# Substitutions in an antibody Fv against a heme-binding protein

The target was a heme-binding protein, possibly a single domain of it. The site combined two helical stretches with neighboring loops, presenting several acidic side chains alongside small hydrophobic patches.

Target sequence: MTTTGKLLDMAKKMAEAAAAKAIAIDVPMVIVICDASGNMVLFNRMEDSLLASMDIATNKAYTAVALKMGTDQAADLAKESGQLFGIASCDKGRMVVFGGGFPIYEGDKIIGGIGVSGGSVAEDMSVAQAGLDVLK

Starting Fv: VH: QVQLVQSGAEVKKPGASVKVSCKAFGYTFTSGTIHWVRQAPGQGLEWVGWIKPGKGKTRYAQKFQGRVTMTRDTSISTAYMELSRLRSDDTAVYYCARQASPLKDELDSWGQGTMVTVSS VL: DIQMTQSPSSVSASVGDRVTIACQASQYIYDGLNWYQQRPGKAPQLLIYAASNLQSGVPSRFSGSGSGTDFTLTINSLQPEDFATYYCQQDYDRPLTFGGGTKLEIK

Co-folded model of the target and the binder:
Amino acid sequence: MTTTGKLLDMAKKMAEAAAAKAIAIDVPMVIVICDASGNMVLFNRMEDSLLASMDIATNKAYTAVALKMGTDQAADLAKESGQLFGIASCDKGRMVVFGGGFPIYEGDKIIGGIGVSGGSVAEDMSVAQAGLDVLK
Amino acid sequence: QVQLVQSGAEVKKPGASVKVSCKAFGYTFTSGTIHWVRQAPGQGLEWVGWIKPGKGKTRYAQKFQGRVTMTRDTSISTAYMELSRLRSDDTAVYYCARQASPLKDELDSWGQGTMVTVSS
Amino acid sequence: DIQMTQSPSSVSASVGDRVTIACQASQYIYDGLNWYQQRPGKAPQLLIYAASNLQSGVPSRFSGSGSGTDFTLTINSLQPEDFATYYCQQDYDRPLTFGGGTKLEIK
């Protein structure tokens, strides 16, 4: 049985590790974690992060759950030659098709999503991965 | 057209310091990051550190911590790298390179390089 | 620190040849990899960013591929100006690190 607040406690540990990585690389980030239904669980905005990153990080976490894949994988499908070209305009524009969003797994089951925005795609993914690594 | 122009070659003795300049043209100096990369003769490229010219924030590779200082003068769009307590293995070409924005990590414009020779 | 291993360290080729250069990261870096060309006596120049994106002004005979740990730079139909040293560089984590370089020489 999942105790009340267990997902939030996990999200706090993940966000703390992600924030520590963001500090280490000196890139201010927005870090968002959502549940398996795509509803927000935790939103952390570091000082001086990009204003646009608030929406982008939120939607990266959402997209990862909604498509059940990393937003970098979604990018491959969404590029001009891909079968899902145009997906970025779907779902009222909430589909983010560039890296920095990942499903959060417990075993084979997706229990939520993490989204990070504030730097380059590689930096966003590095920070998100630091959050995911808490669950190893 | 983006251009980074560096100061001329320097010859120094061991124990001395050197200060290399990098003047930026063709873009808003405070919008990007200036990285410093060196290349010893016949060797590969080695990252030294970066400076964000807006607030002057810096990060240095661990190898250079305590010997390198990076500064800038935003009024003349110029970044500086000072390396102290020079040794013979600091002999290298020192490049400045631009990271265009916080959203891009690649170094898309490079200075011509400054040869620093450390010999007794 | 993320170690970047390039192979081969040098390659001899003729004008018109197809050449591939490999770069391997010591950990998973997704597509956080750039390629630079350095002609003799010149500063490096950006060729490829984010593993596969061609920098503006770079000829289409250059291409990059790979993700994760294994990356490849390919030059189709080699030209005289392509004889240079090529470096990969990761920008996934700090410090930024470069491969040891691959020198492409005329046969």

Numbering is sequential along each chain, and antibody residues are marked VH or VL. All structures and binding effects here were computed, and none has been checked by experiment.

In the starting model, CDR-H2 surrounded target Asp26 with VH Trp50, Lys52, Lys57 and Arg59, while VH Lys55 paired with target Asp48. CDR-H3 lay against target Leu50 and the segment around Ser120, and the VL loops covered the helices.

## Step 1: VL R94S

Predicted affinity fell sharply with VL R94S. The CDR-L3 arginine had rested against target Ile25 and formed a salt bridge with Glu123. Serine is short and uncharged, so it probably could do neither job, although the variant gave no reliable pose to inspect.

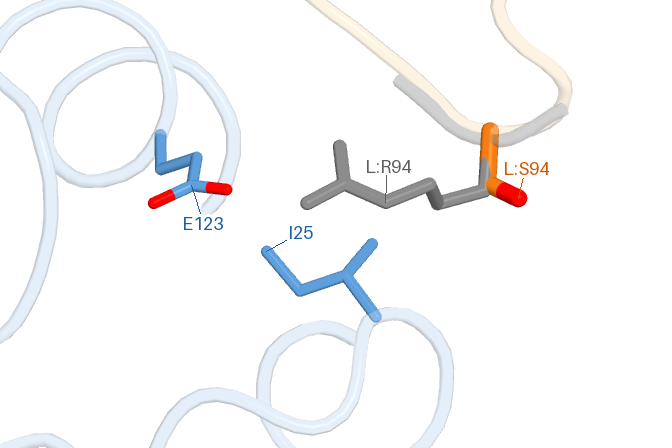
VL R94S near target Ile25 and Glu123, with the old side chain in gray, the new one in orange and target residues in blue. Dashes in these pictures mark polar contacts in a single prediction; only those that persist from model to model count as bonds in the text.

## Step 2: VH P102L

VH P102L scored below the starting design. This CDR-H3 proline had made a backbone-to-backbone hydrogen bond with target Ser120. The leucine variant could not be placed with confidence, which left the cause unclear.

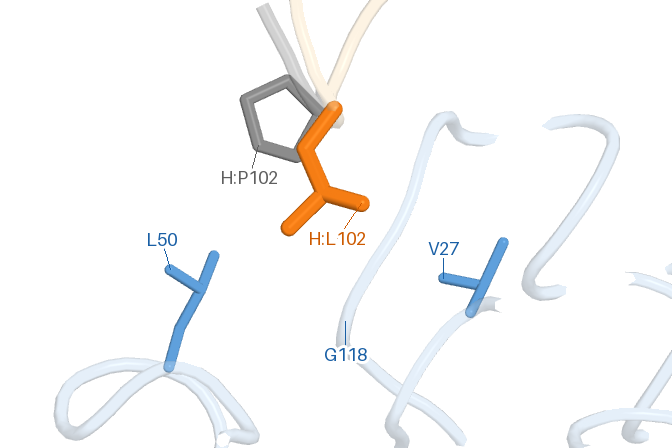
VH P102L beside target Val27, Leu50 and Gly118.

## Step 3: VL D93E

VL D93E was predicted to be severely damaging. The aspartate, in CDR-L3, had formed a salt bridge with target Lys21. Glutamate keeps the charge but adds a methylene, so the loss suggests that geometry mattered here, though the modeled complex was too uncertain to show how.

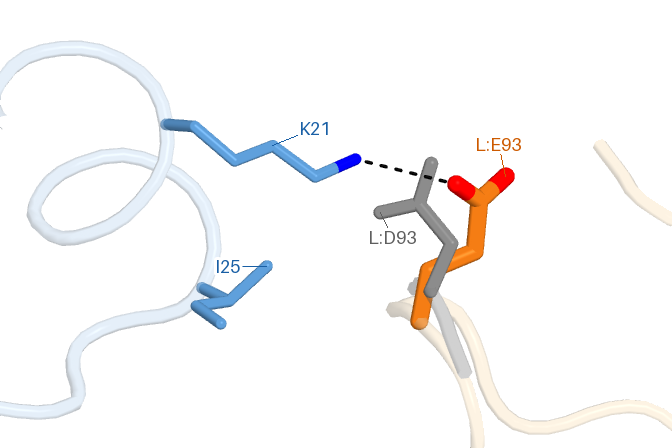
VL D93E with target Lys21 and Ile25.

## Step 4: VH P102V

VH P102V was predicted to be tolerated, scoring about level with the start. Valine kept the backbone hydrogen bond to target Ser120 and added packing against Leu50. The proline ring was evidently dispensable, but the extra contact brought no clear benefit, and the start remained the running best.

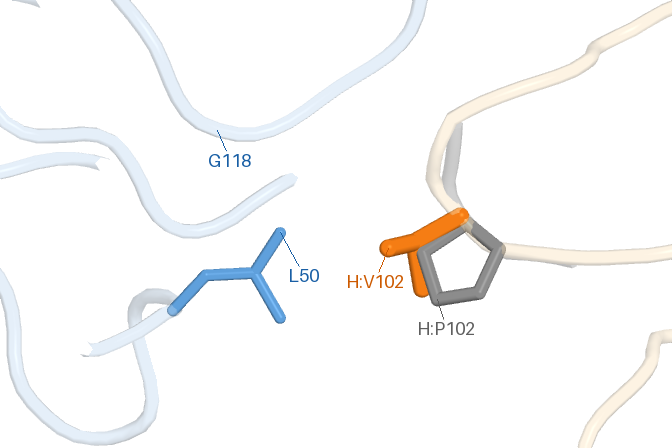
VH P102V next to target Leu50 and Gly118.

## Step 5: VH K104H and VL Y30P/G32E

Combining VH K104H with VL Y30P/G32E caused a large decrease in predicted affinity. In CDR-L1, VL Tyr30 had lain against target Phe102 and Met125 and hydrogen-bonded to Gln129. VL Gly32 had only grazed target Ala122, as VH Lys104 had target Ser120.

No dependable pose emerged. Losing the aromatic ring or crowding the glycine position could each have hurt, but their effects cannot be separated.

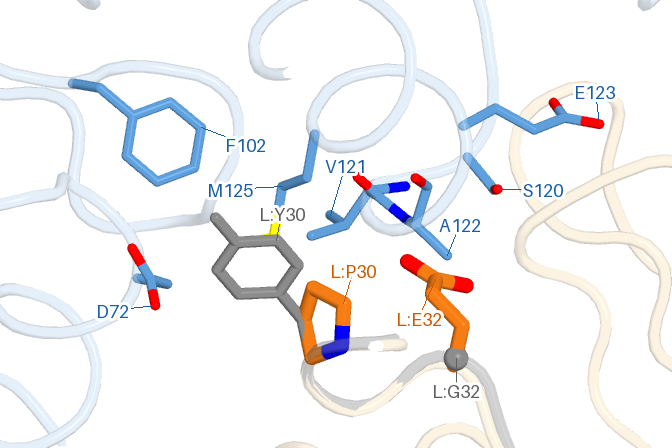
VL Y30P/G32E laid onto the earlier design's pose, near target Phe102, Ala122, Glu123 and Met125.

## Step 6: VH K104I

Predicted affinity decreased with VH K104I. Lysine had made only glancing contact with target Ser120, and isoleucine made no consistent contact, so direct interactions explain little. Removing a positive charge from CDR-H3 may have been unfavorable near an acidic site.

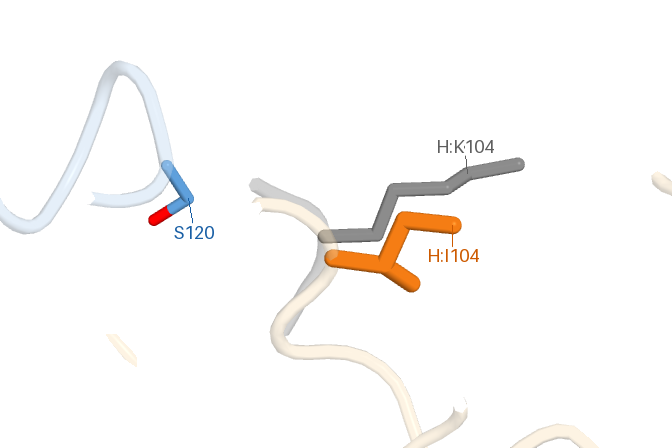
VH K104I and target Ser120.

## Step 7: VH D105A

With VH D105A, predicted affinity rose sharply, and this variant became the running best. The CDR-H3 aspartate had hydrogen-bonded to target Ser120 and packed against both Ser120 and Glu123, bringing two negative charges close together.

Alanine only brushed those residues, and VH Leu103 also lost its packing on target Gly119. Relief from charge repulsion, and from the cost of stripping water off a carboxylate, probably outweighed the lost contacts.

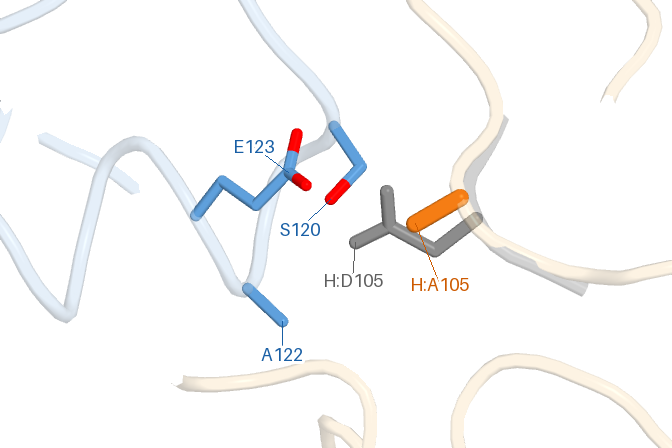
VH D105A facing target Ser120, Ala122 and Glu123.

## Step 8: VH A105N

VH A105N scored far below the new running best. Asparagine hydrogen-bonded to target Ser120 and Glu123 and packed against the latter, while VL Tyr92 lost its backbone hydrogen bond to target Ser126.

Since asparagine is neutral, charge alone cannot explain the preference for alanine. A larger polar group may have been costly to bury or may have shifted the neighboring loop. Alanine stayed.

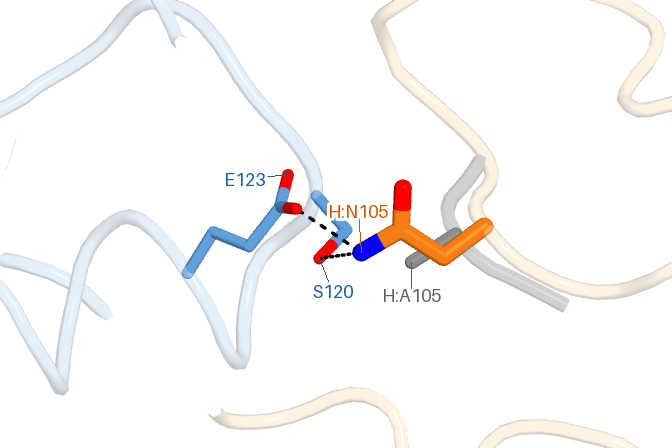
VH A105N with target Ser120 and Glu123.

## Step 9: VL G32L

VL G32L was predicted to be highly damaging. Glycine had sat just within reach of target Ala122, and the leucine variant had no trustworthy pose. A residue with little contact can still matter: this one may have left room for the target helix or allowed a particular CDR-L1 conformation.

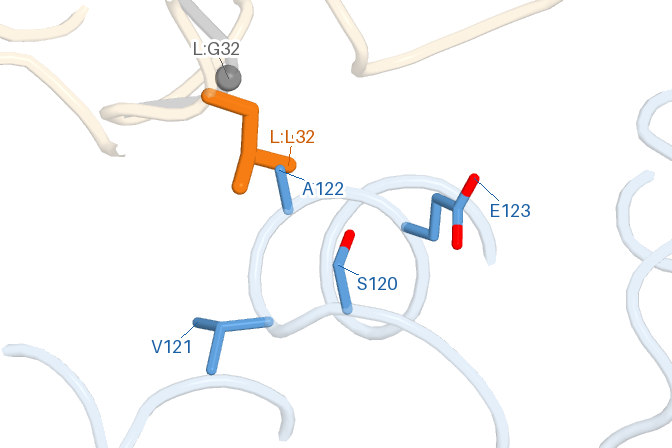
VL G32L laid onto the earlier design's pose, beside target Ser120, Val121, Ala122 and Glu123.

## Step 10: VH K55H/L103Q and VL D93F

Predicted affinity fell steeply for VH K55H/L103Q with VL D93F. The replaced residues had supplied salt bridges from VH Lys55 to target Asp48 and from VL Asp93 to target Lys21, plus packing of VH Leu103 on target Leu50. Each replacement seems a poorer chemical match for its partner, but with no reliable model and simultaneous changes, none can be singled out.

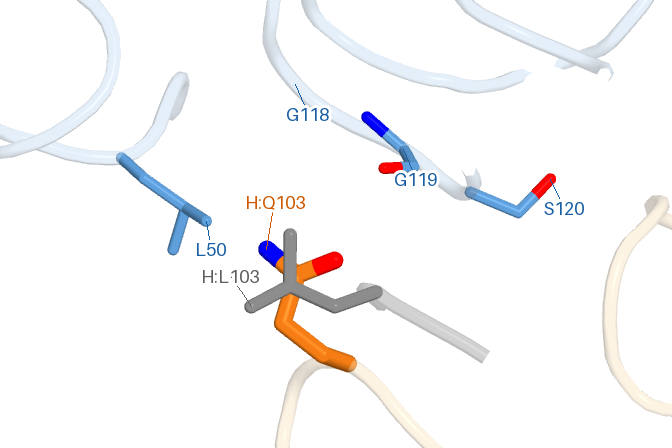
VH L103Q near target Leu50, Gly118, Gly119 and Ser120.

## Step 11: VH L103S

VH L103S scored below the running best. Leucine had covered target Leu50, whereas serine merely skimmed Gly119 and Ser120. The likely cost was the loss of hydrophobic contact, which a small polar side chain could not replace.

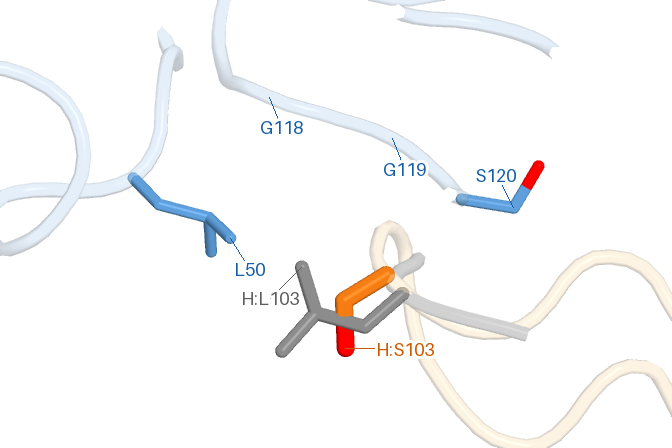
VH L103S beside target Leu50, Gly119 and Ser120.

## Step 12: VH Q99R

VH Q99R was predicted to be advantageous and joined VH D105A in the running best. The CDR-H3 glutamine had made no persistent target contact, but arginine reached target Glu123 to form a salt bridge. VH Pro102 also gained packing against target Leu50.

The long, positive side chain appears to have complemented step 7, since the same target glutamate had now lost an acidic neighbor and gained a basic one.

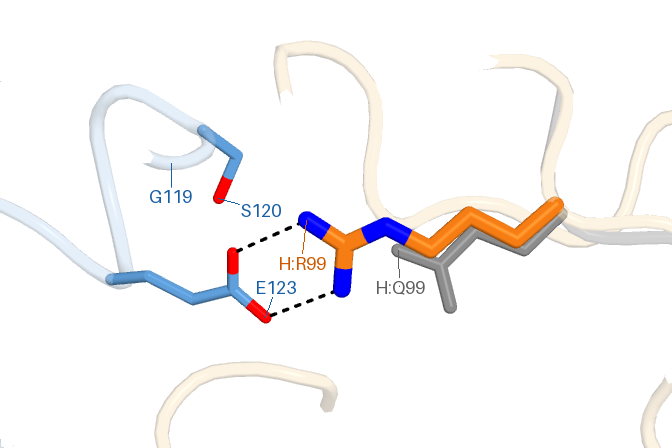
VH Q99R with target Gly119, Ser120 and Glu123.

## Step 13: VH A105W and VL Y92R/D93T

VH A105W together with VL Y92R/D93T scored far below the running best. VL Tyr92 had packed against target Ala122 and Ser126, with a backbone hydrogen bond to the latter, and VL Asp93 had paired with target Lys21.

The variant's binding mode was unresolved. Tryptophan may have been too large where alanine had lightly touched target Ser120 and Glu123, but the CDR-L3 changes could equally have been responsible.

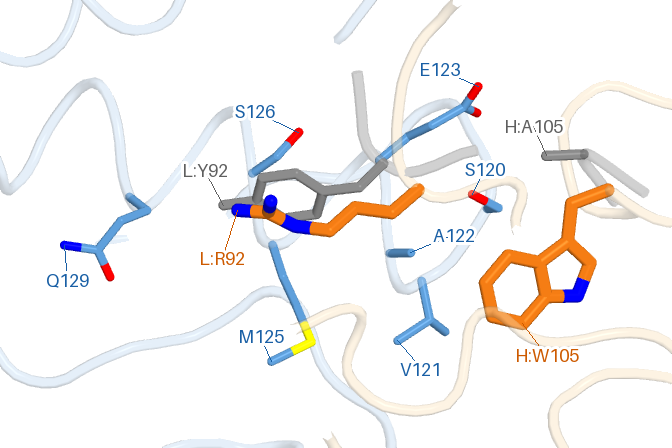
VL Y92R and VH A105W near target Ser120, Ala122, Glu123 and Ser126.

## Step 14: VH A105V and VL Y92I/R94A

Predicted affinity decreased when VH A105V was combined with VL Y92I/R94A. Valine packed against target Ser120, and isoleucine kept contact with target Ala122 and Ser126 but lost the backbone hydrogen bond. VL Ala94 gave up the arginine's contacts with target Ile25 and Glu123.

Elsewhere, VL Tyr30 traded target Phe102 and Gln129 for Ala122 and Ser126, and VH Leu103 regained target Gly119. The new packing apparently did not make up for the lost interactions.

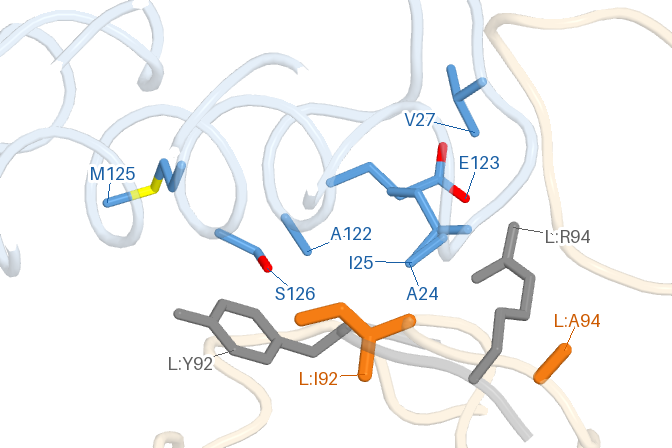
VL Y92I/R94A facing target Ile25, Ala122, Glu123 and Ser126.

## Step 15: VH W50H/R59N and VL G32F

VH W50H/R59N with VL G32F was predicted to be strongly damaging. VH His50 hardly reached target Ile25 and Asp26, whereas tryptophan had packed against Asp26. VH Asn59 kept a hydrogen bond to the backbone of target Ala24 but lost the salt bridge to Asp26.

VL Phe32 gained contacts with target Val121, Ala122 and Met125, while VH Pro102 came off target Leu50. A looser hold on target Asp26 and displacement by the bulky phenylalanine are both plausible causes.

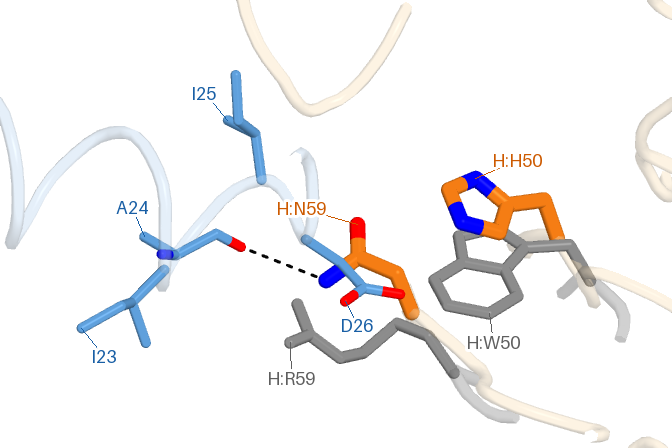
VH W50H/R59N around target Ala24, Ile25 and Asp26.

## Step 16: VL Y30V

Predicted affinity fell with VL Y30V. Valine still touched target Met125 but lost the packing on Phe102 and the hydrogen bond to Gln129. Tyrosine probably suited this patch because its ring spanned the hydrophobic residues while it also offered a polar group.

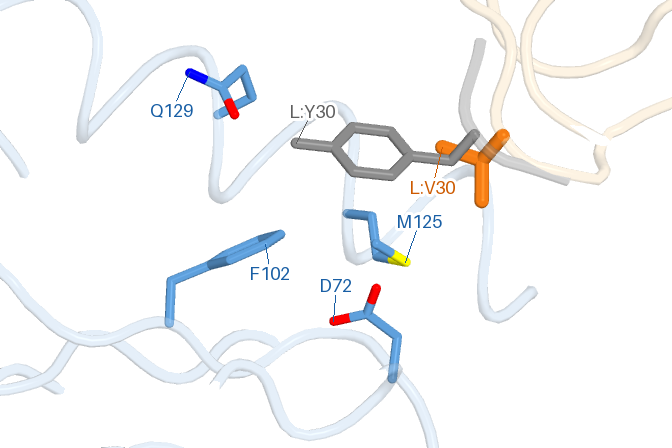
VL Y30V with target Phe102, Met125 and Gln129.

## Step 17: VH W50Y/P102L/L103I

Predicted affinity increased with VH W50Y/P102L/L103I, making it the running best. VH Tyr50 preserved aromatic packing on target Asp26 and added a hydrogen bond to it. VH Leu102 contacted target Pro28 as well as Leu50 and made a backbone hydrogen bond with Ser120. VH Ile103 lay against target Gly119, whereas leucine had contacted Leu50.

VH P102L alone had scored below the start in step 2, so its effect may have depended on its neighbors or on the substitutions already retained. The gain belongs to the combination.

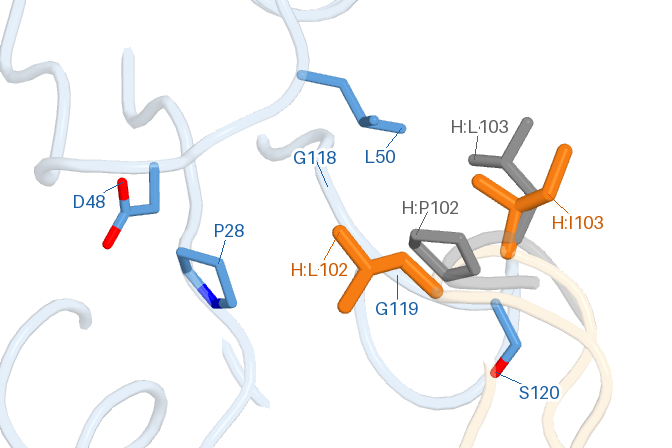
VH P102L/L103I beside target Pro28, Leu50, Gly119 and Ser120.

## The design with VH W50Y/Q99R/P102L/L103I/D105A

The best design overall carried the substitutions from steps 7, 12 and 17, with VL unchanged. It scored far above the start, and its interface was modeled with confidence.

Final Fv: VH: QVQLVQSGAEVKKPGASVKVSCKAFGYTFTSGTIHWVRQAPGQGLEWVGYIKPGKGKTRYAQKFQGRVTMTRDTSISTAYMELSRLRSDDTAVYYCARRASLIKAELDSWGQGTMVTVSS VL: DIQMTQSPSSVSASVGDRVTIACQASQYIYDGLNWYQQRPGKAPQLLIYAASNLQSGVPSRFSGSGSGTDFTLTINSLQPEDFATYYCQQDYDRPLTFGGGTKLEIK

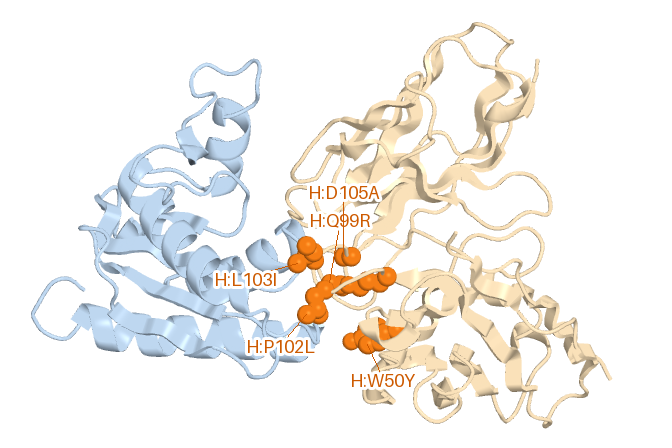
The whole final complex, with the target in pale blue, the Fv in pale orange and side chains that differ from the start as orange spheres.

## What this target wants from a binder

The predictions favored basic side chains opposite the target's acids: VH Lys52 and Lys57 at target Asp26, VH Lys55 at target Asp48, and VH Arg99 and VL Arg94 at target Glu123. Target Lys21 was best matched by the short acid VL Asp93. VH Arg59 contributed a hydrogen bond to the backbone of target Ala24.

Around these charge pairs, the models favored tyrosines at VH 50, VL 30 and VL 92, which combined packing with hydrogen bonding. Hydrophobic residues at VH 102 and 103 suited the target's Pro28, Leu50 and Gly119 patch, though their choice appeared to depend on context. Small residues were preferred close to target Ala122 and Glu123, namely glycine at VL 32 and alanine at VH 105.

The predictions argued against aspartate or asparagine at VH 105, bulk at VL 32, a longer acid at VL 93 and isoleucine in place of VH Lys104. They also disfavored cutting back VL Tyr30, VL Arg94 or VH Leu103 to a small side chain.